# Designing a minibinder against an archaeal CBS domain protein

The target, a CBS domain-containing protein from Archaea: MRMDMFFSLLKKVRIREAMKSGVITVGLESTVHEVLKSLTENHVSGLVVVDEFGETWGVISSIDVIAALKDKSVEEINGLTAEDIMTPQAIEIGPEKTLEDAARVMAEKGIHRLVIGHPHEGRRVPVGIITATDIIRELKKEMS

The starting binder, 76 residues long: MSEWLRARVKMFLEANGGDIEKAYERMMKYVRKNGPSQLNPEDDEIIDFKPPTEEEEREAGEKILKALKEYKEENQ

Folding the sequences together gives this model.
């Protein structure tokens, strides 16, 4: 498949159409225990870390938790927060941008997931997450 | 002042008991972390959160302080 055909297929799909709607959040001060509980109880591989206003500060994946916990004692783990283990957010994209836009951002920034944000009443709130896997899944659908 | 910025200064003032200096300090923490785009986001924009230049920080601070003072005067 030619690269221009790949991006042509992704131009037709808006991020809101392929993303998981809604986000599971934890606070900056949330403990590792609270993070683990959220990941497992909500059956998600990633959480959005928010501040007291609900604005995004970062994301935590299951692999981020594993990486943060390896080689640490229980006492060290009890001292960690979501802010300590998250991947800080460096870029945000709106839900009406295309999957082509998302793919280009991921490639340029070397990242595998994006928080989808939307301005609301003086803050930018997370409305979804899109991953490289989501983009590939949508491409497979479009090729069928 | 835009409706988005008005809502944002309201939020920070209310969170800080109406104290302009505290609200200013907290709003500037976001600017220092994420740059001046925090003052004027748009729905369809791709936003690259990066620390501001010194000039960007100064300009953002002037805009924020002005907005905080204007909001408080309008709502006395």
């Amino acid at each position: 498949m030619r690269m221009d055909m790949f991006f042509s297929l992704l131009k037709k799909v808006r991020i809101r159409e392929a993303m998981k709607s809604g986000v599971i959040t934890v606070g900056l001060e949330s403990t590792v225990h609270e993070v683990l509980k959220s990941l497992t109880e909500n059956h998600v591989s990633g959480l959005v870390v928010v501040d007291e206003f609900g604005e995004t500060w970062g994301v935590i994946s299951s692999i981020d938790v594993i990486a943060a916990l390896k080689d640490k004692s229980v006492e060290e783990i009890n001292g960690l927060t979501a802010e300590d283990i998250m991947t800080p957010q460096a870029i945000e994209i709106g839900p009406e941008k295309t999957l082509e836009d998302a793919a280009r951002v991921m490639a340029e920034k070397g990242i595998h997931r994006l928080v989808i944000g939307h301005p609301h009443e003086g803050r930018r709130v997370p409305v979804g997450i899109i991953t490289a896997t989501d983009i590939i899944r949508e491409l497979k659908k479009e090729m069928s | 002042m835009s409706e988005w910025l008005r809502a944002r200064v309201k939020m920070f003032l209310e969170a800080n008991g109406g104290d302009i200096e505290k609200a200013y300090e907290r709003m500037m923490k976001y600017v220092r972390k994420n740059g001046p785009s925090q003052l004027n986001p748009e729905d369809d924009e791709i936003i690259d959160f990066k620390p501001p230049t010194e000039e960007e920080e100064r300009e953002a601070g002037e805009k924020i302080l002005k907005a905080l003072k204007e909001y408080k005067e309008e709502n006395q």

The site combines exposed aromatic rings (Phe53, Trp57), nearby acids (Asp51, Glu52, Glu55), the stretch from Pro119 to Arg124, and a segment from Gln89 to Ile93 beside Val105 and Lys109. The binder's first two helices face the rings and acids, helix 1 also reaches Pro119 to Arg123, and a long loop runs along the 89–93 segment.

All structures and outcomes here are computed, and none is a laboratory measurement. Each variant is built on the best design so far and compared with it. Substitutions always refer to the binder.

## The helices and the acidic patch

The Arg8Pro + Phe12Val + Arg26Lys + Glu42Gly variant is predicted to engage the target far less strongly than the starting design. The model cannot place it reliably, so only the old contacts can guide us. Arg8 forms a salt bridge with target Glu55, Phe12 rests on target Phe53, and Arg26 pairs with target Glu52. Proline removes a charge and tends to break helices, making it a plausible culprit, though its effect is not isolated.

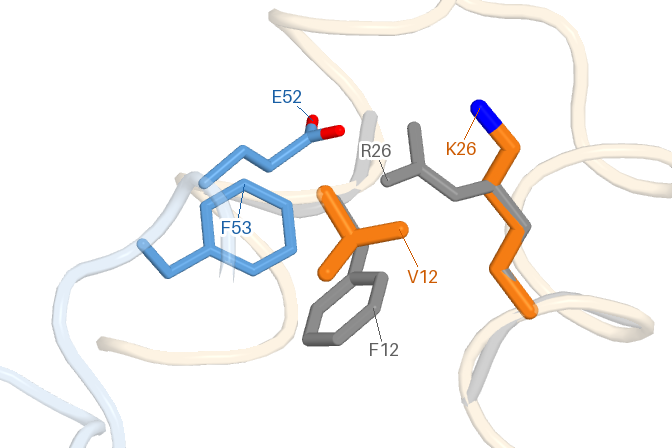
Arg26Lys and Phe12Val near target Glu52 and Phe53, laid onto the earlier pose, with old side chains gray, new ones orange and target residues blue. Each close-up shows one of several predicted models, with close polar atoms joined by dashes; a bond that most other predictions lack is treated as absent in the text.

Arg8Leu + Tyr30Ile + Ile47Leu + Asp48Leu also weakens predicted affinity greatly, again leaving no dependable pose. The new side chains cannot make the hydrogen bond from Tyr30 to target Asp51, or the salt bridges from Arg8 to target Glu55 and Asp48 to target Lys109. Leucine suits a helix, so lost polar contacts are a likelier explanation here than a broken helix 1.

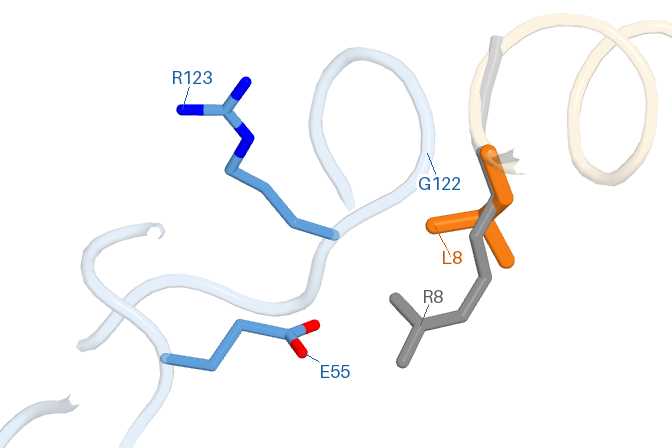
Arg8Leu laid onto the earlier pose, with target Glu55, Gly122 and Arg123.

In the Glu42Leu variant, the modelled interaction is preserved. Both side chains only graze target Pro119 and Arg124, which probably explains why trading a charge for a hydrocarbon matters so little. The starting design stays.

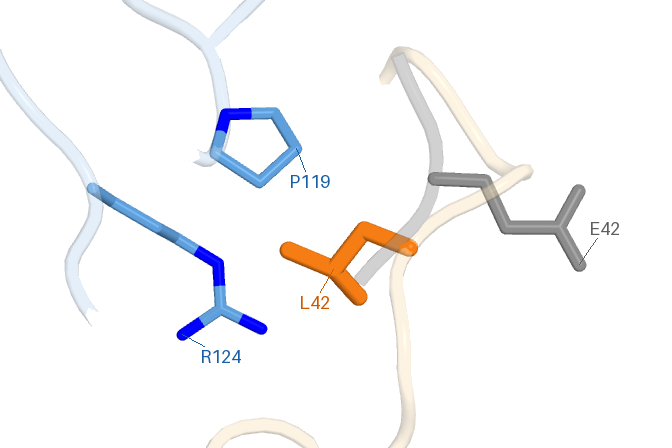
Glu42Leu beside target Pro119 and Arg124.

Predicted binding by Ala7Glu + Met11His + Tyr30Phe + Asp44Tyr resembles that of the starting design, which is retained. His11 takes over methionine's packing against target Phe53 and Arg123, while positions 7 and 44 loosen their contacts. Phe30 lacks the hydroxyl that bonded to target Asp51, but its ring still meets target Trp57, and the binder's Arg26 now pairs with Asp51. The hydroxyl appears dispensable in this setting.

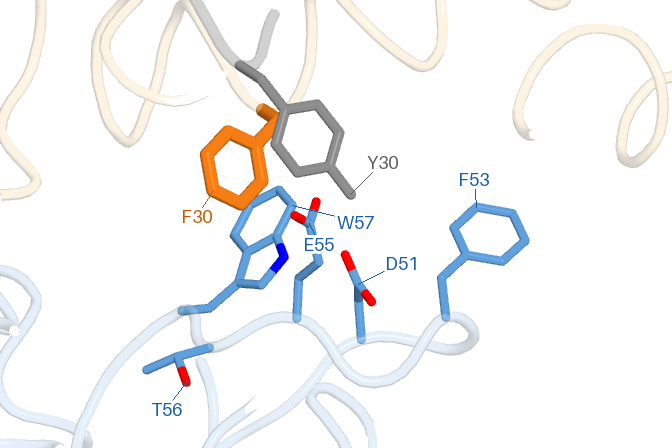
Tyr30Phe among target Asp51, Phe53, Glu55, Thr56 and Trp57.

## The long loop and its target strand

Lys29Arg + Phe49Asn is predicted to improve binding, and it becomes the best design so far. Phe49 lay across target residues 89 to 92, with a backbone hydrogen bond to Ala90. Asn49 bonds to the Ala90 backbone and also to Glu92, suggesting that a small amide suits this polar edge. On helix 2, Arg29 brushes target Trp57, where lysine had no steady contact, and Lys33 gains hydrogen bonds to the target backbone. Either substitution could account for the gain.

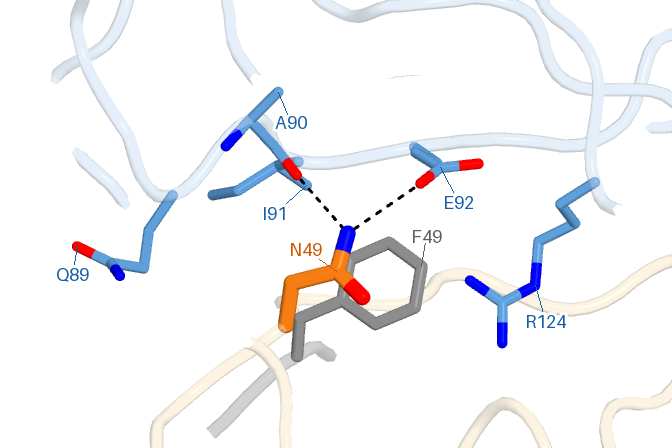
Phe49Asn with target Gln89, Ala90, Ile91, Glu92 and Arg124.

Following Ala15Arg + Ile46Met, predicted binding is sharply reduced, and no reliable pose emerges. Ala15 sat against target Phe53, and Ile46 against target Ile93, Lys97 and Val105. Arginine may crowd the first spot, or flexible methionine may fit the second less well than a branched side chain.

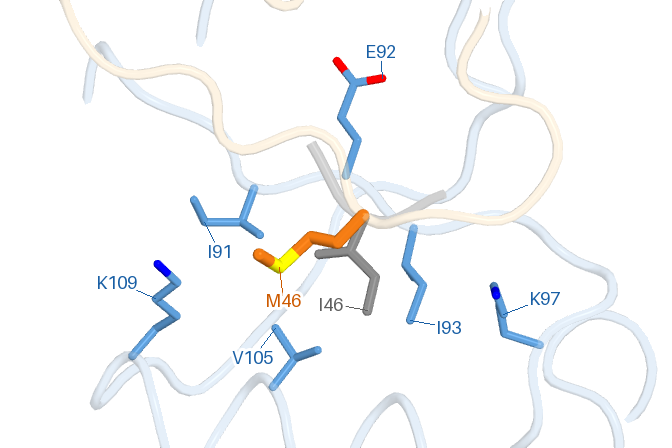
Ile46Met with target Ile91, Glu92, Ile93, Lys97, Val105 and Lys109.

The Gln38Ala + Glu42Gln + Ile46Val + Asp48Asn variant is expected to engage the target about as strongly as the best design so far, and is not carried forward. Val46, still branched and hydrophobic, keeps the packing on target Ile93 and Val105. Asn48 gives up the salt bridge to target Lys109, while Gln42 settles against target Pro119. The bridge is either minor or compensated for.

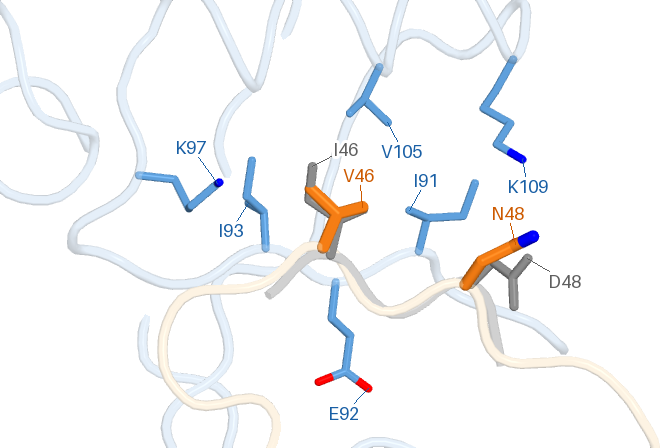
Ile46Val and Asp48Asn near target Ile91, Ile93, Val105 and Lys109.

Pro41Asn leaves computed affinity essentially as it is, and is not kept. Proline's packing against target Arg124 becomes a glancing contact, while Arg29 gains a salt bridge to target Glu83 and Tyr30 a hydrogen bond to target Glu55. New polar contacts in a model need not add up to a better design.

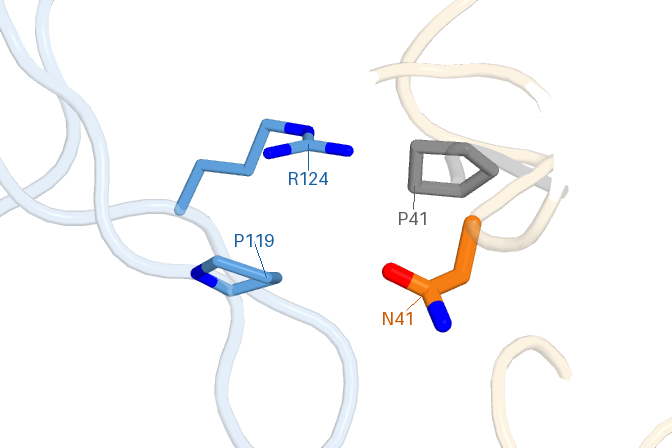
Pro41Asn beside target Pro119 and Arg124.

## Helix 1 and the neighboring contacts

In the Phe12Leu variant, the predicted interaction is strengthened, and this becomes the best design so far. Both residues pack against target Phe53, so the visible changes lie elsewhere. Arg26 gains a salt bridge to target Asp51 as Tyr30 loses its bond to that residue, and Ile47 now packs against target Glu92. The smaller, helix-friendly leucine may let the binder seat better. Because this substitution comes alone, the gain belongs to it.

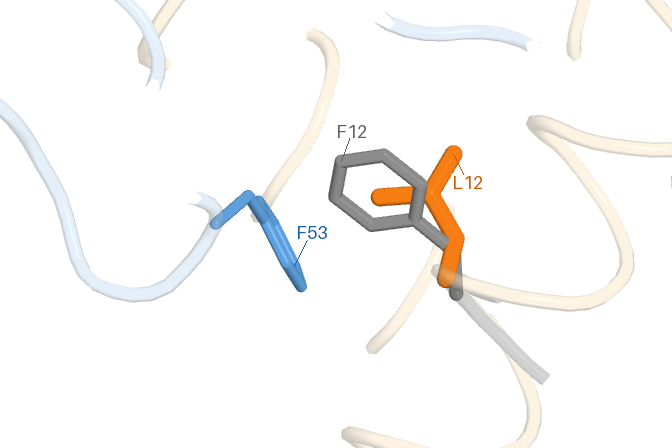
Phe12Leu against target Phe53.

Predicted binding by Ala7Ser trails far behind the best design so far. Contact at this helix 1 position moves from target Glu121 to Gly122, and Trp4 loses its packing on target Pro119, Gly122 and Arg123. Serine favors helices less than alanine or the glutamate tolerated earlier, so it may unsettle this end of the helix. That is only an inference from a small chemical change.

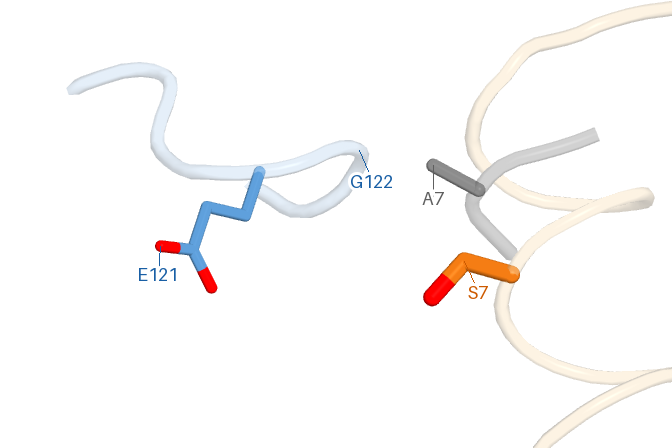
Ala7Ser near target Glu121 and Gly122.

Gln38Trp + Asp44Trp + Glu45Leu + Asn49His is predicted to impair binding severely, and the model finds no convincing placement. Loop positions 38, 44 and 45 had only skimmed the target, and all trade polar side chains for bulky hydrophobic ones. Histidine may also fail to reproduce the hydrogen bonds from Asn49 to target Ala90 and Glu92. These effects cannot be separated.

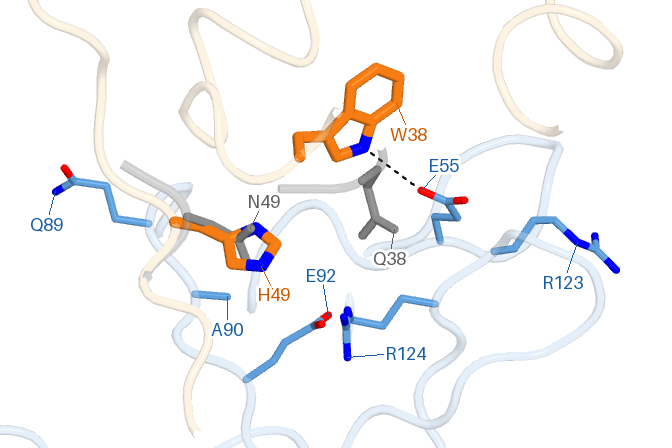
Asn49His and Gln38Trp with target Glu55, Gln89, Ala90, Glu92, Arg123 and Arg124.

Following Trp4Arg + Ala7Glu + Met11Arg + Asp48Tyr, modelled binding is about the same, so the Phe12Leu design stays. Positions 4 and 7 largely let go of the target. Arg11 keeps the packing on target Phe53 and Arg123 and bonds to the Glu121 backbone, although it brings a like charge near Arg123. Tyr48 trades the salt bridge for packing on target Ile91, Val105 and Lys109. Gains may be offsetting losses, but the loss of Trp4 contacts now looks insufficient to explain the Ala7Ser result.

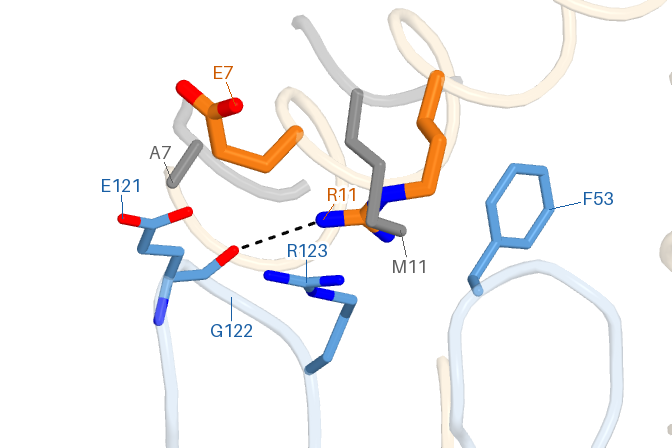
Met11Arg and Ala7Glu near target Phe53, Glu121, Gly122 and Arg123.

The Arg8Gln + Lys33Tyr variant is predicted to engage the target much less strongly than the best design so far. Gln8 keeps the hydrogen bond to the backbone of target Gly122 but cannot form the salt bridge with Glu55. Tyr33 retains lysine's contacts with target Trp57 and Gln89 and adds Met86 and Pro88. The missing bridge is the natural suspect, although both substitutions remove a positive charge near an acidic surface.

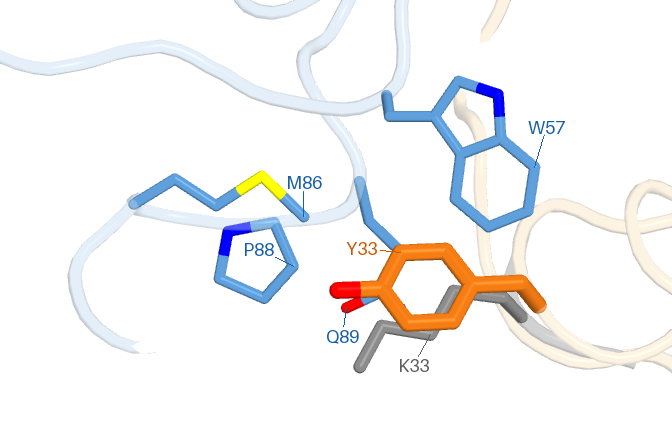
Lys33Tyr with target Trp57, Met86, Pro88 and Gln89.

## The loop, helix 2 and the rim of the site

Ile46Gln + Lys50Glu weakens predicted affinity. Gln46 still touches target Val105 but loses Ile93, consistent with a polar amide fitting poorly on a hydrophobic patch. Lys50 only brushed target Gln89, whereas Glu50 forms a salt bridge with target Lys109. That new pairing does not rescue the variant, and losing the lysine may carry a cost of its own.

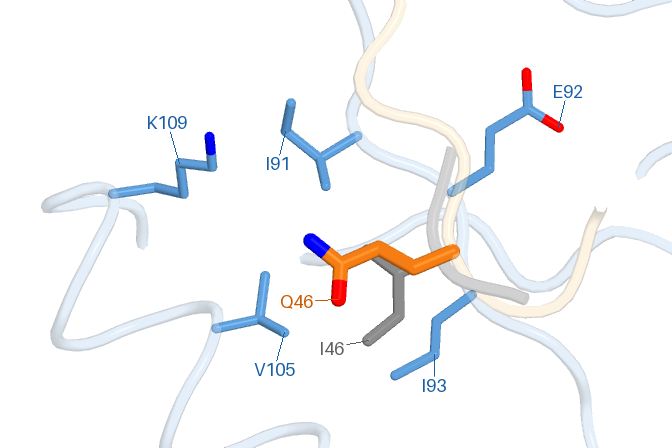
Ile46Gln with target Ile91, Glu92, Ile93, Val105 and Lys109.

In the Met11Gly + Tyr30Ile + Glu42Trp + Ile47Phe variant, the computed interaction is greatly weakened. Trp42 spreads over target residues including Pro119 and Arg124, Phe47 keeps the backbone pairing with target Glu92, and Ile30 still meets target Trp57. Gly11, however, loses target Phe53 and Arg123, and Leu12 also leaves Phe53. Glycine has no side chain to pack and destabilizes helices, so a loosened helix 1 is a plausible cause.

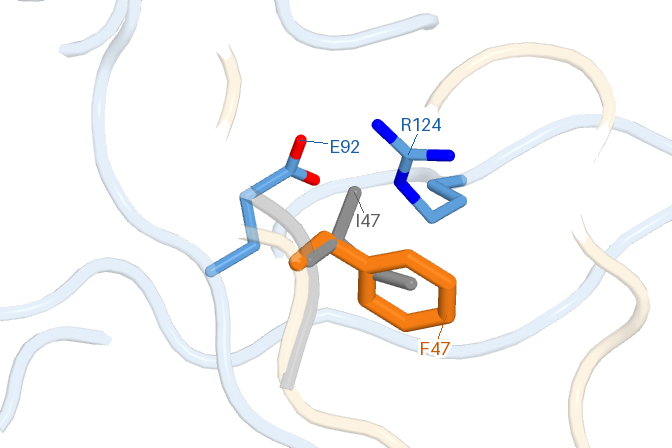
Ile47Phe beside target Glu92 and Arg124.

Predicted binding by Met11Leu matches that of the best design so far, and methionine is retained. Leucine loses contact with target Phe53 but keeps Arg123. Taken with histidine and arginine, this suggests that position 11 accepts varied side chains long enough to reach Arg123.

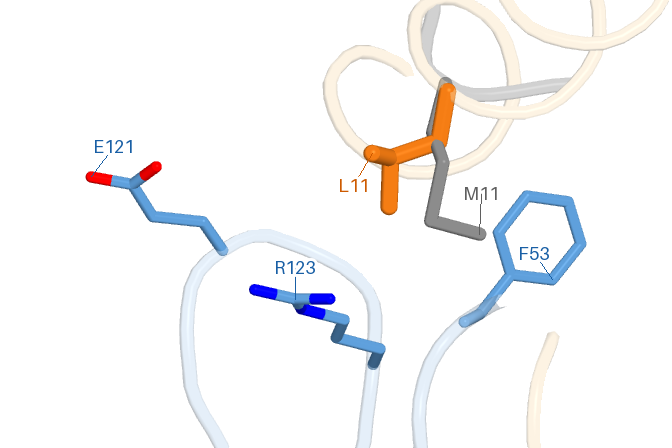
Met11Leu near target Phe53, Glu121 and Arg123.

Met27Glu + Val31Ile + Gln38Thr + Ile64Val is predicted to improve binding and becomes the best design so far. Positions 27 and 31 in helix 2 and 64 in helix 3 have no steady target contact before or after, and Thr38 only grazes target Glu55. Ile47 stops packing on target Glu92, and Asp48 loses its bridge to target Lys109. The contacts do not explain the gain, which might arise within the binder's own fold.

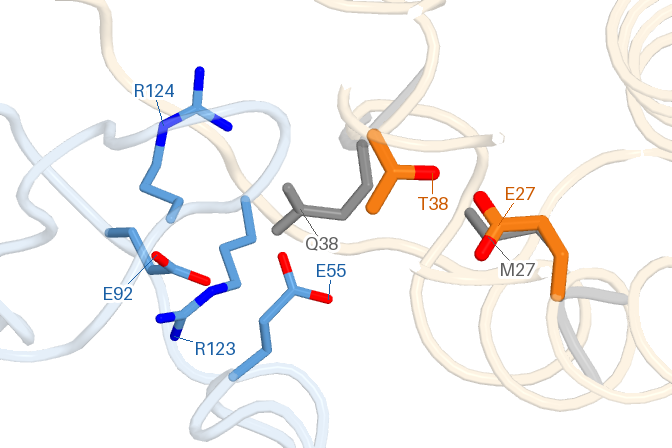
Gln38Thr and Met27Glu, shown with target Glu55, Glu92, Arg123 and Arg124.

Following Tyr30Asn + Glu42Leu, predicted binding is reduced. Asn30 still touches target Trp57, but with far less surface to offer than a ring. Leu42 packs on target Gly117 and Arg124, and the Asp48 salt bridge returns. Since Glu42Leu alone was neutral in the starting design, losing the aromatic ring is the likelier cause.

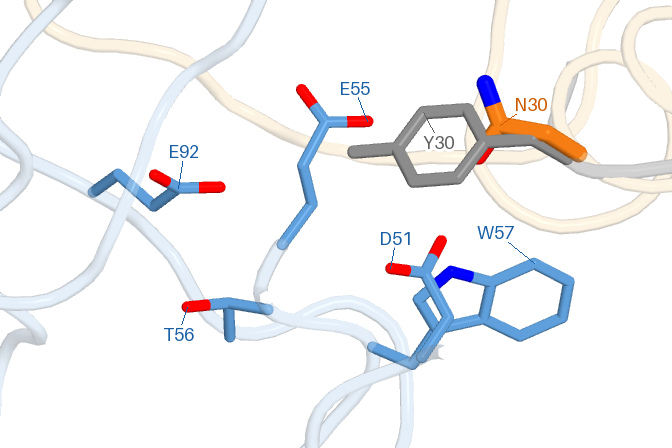
Tyr30Asn with target Asp51, Glu55, Thr56, Trp57 and Glu92.

The Lys50Pro variant is expected to engage the target less strongly than the best design so far. Both residues merely skim target Gln89, and Asp48 again recovers its bridge to target Lys109, so the contacts offer no explanation. Proline may restrict the loop next to Asn49, or the lysine's charge may matter, which would also fit the Lys50Glu variant.

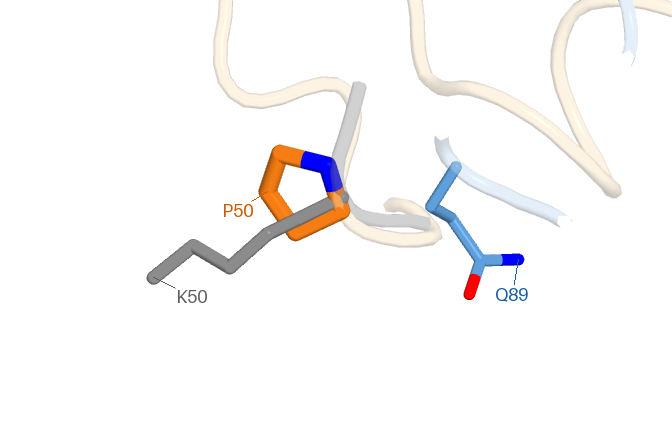
Lys50Pro beside target Gln89.

## The whole interface

The best design overall carries Phe12Leu + Met27Glu + Lys29Arg + Val31Ile + Gln38Thr + Phe49Asn + Ile64Val. It has a confidently modelled interface and is predicted to bind far better than the starting design.

Its sequence is: MSEWLRARVKMLLEANGGDIEKAYEREMRYIRKNGPSTLNPEDDEIIDNKPPTEEEEREAGEKVLKALKEYKEENQ

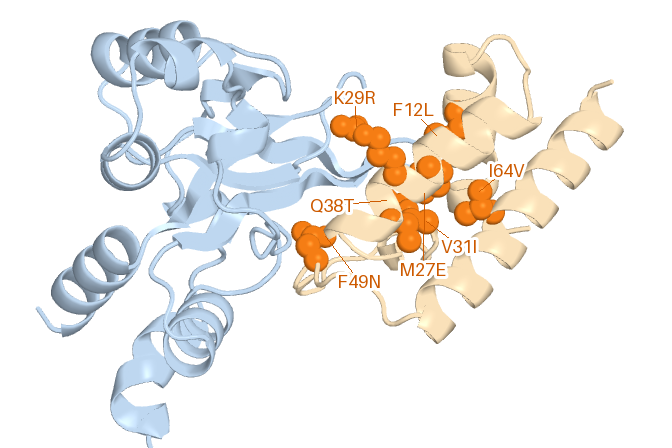
The final complex, with the target pale blue, the binder pale orange and side chains that differ from the start as orange spheres.

On helix 1, the predictions favor arginine at position 8, paired with target Glu55. Every variant that replaces it fares far worse, though none changes it alone. They also favor leucine at 12 against target Phe53, small alanines at 7 and 15, and a side chain at 11 that reaches target Arg123.

On helix 2, the favored design offers positive charges to the target's acids, with Arg26 meeting Asp51 and Glu52, and Arg29 meeting Glu83. An aromatic ring at 30 appears to suit target Trp57, with Lys33 alongside.

In the loop, the predictions favor a branched hydrophobic residue at 46 against target Ile93 and Val105, backbone pairing between position 47 and target Glu92, and asparagine at 49 bonding to target Ala90 and Glu92. Positions 41, 42 and 48 are more forgiving, and a salt bridge to target Lys109 seems optional.

The predictions argue against serine at 7 and proline at 50, each tested alone. From combined substitutions, they also caution against glycine or proline in helix 1, a polar residue at 46, and loading the loop's lightly touching positions with several bulky hydrophobic side chains at once.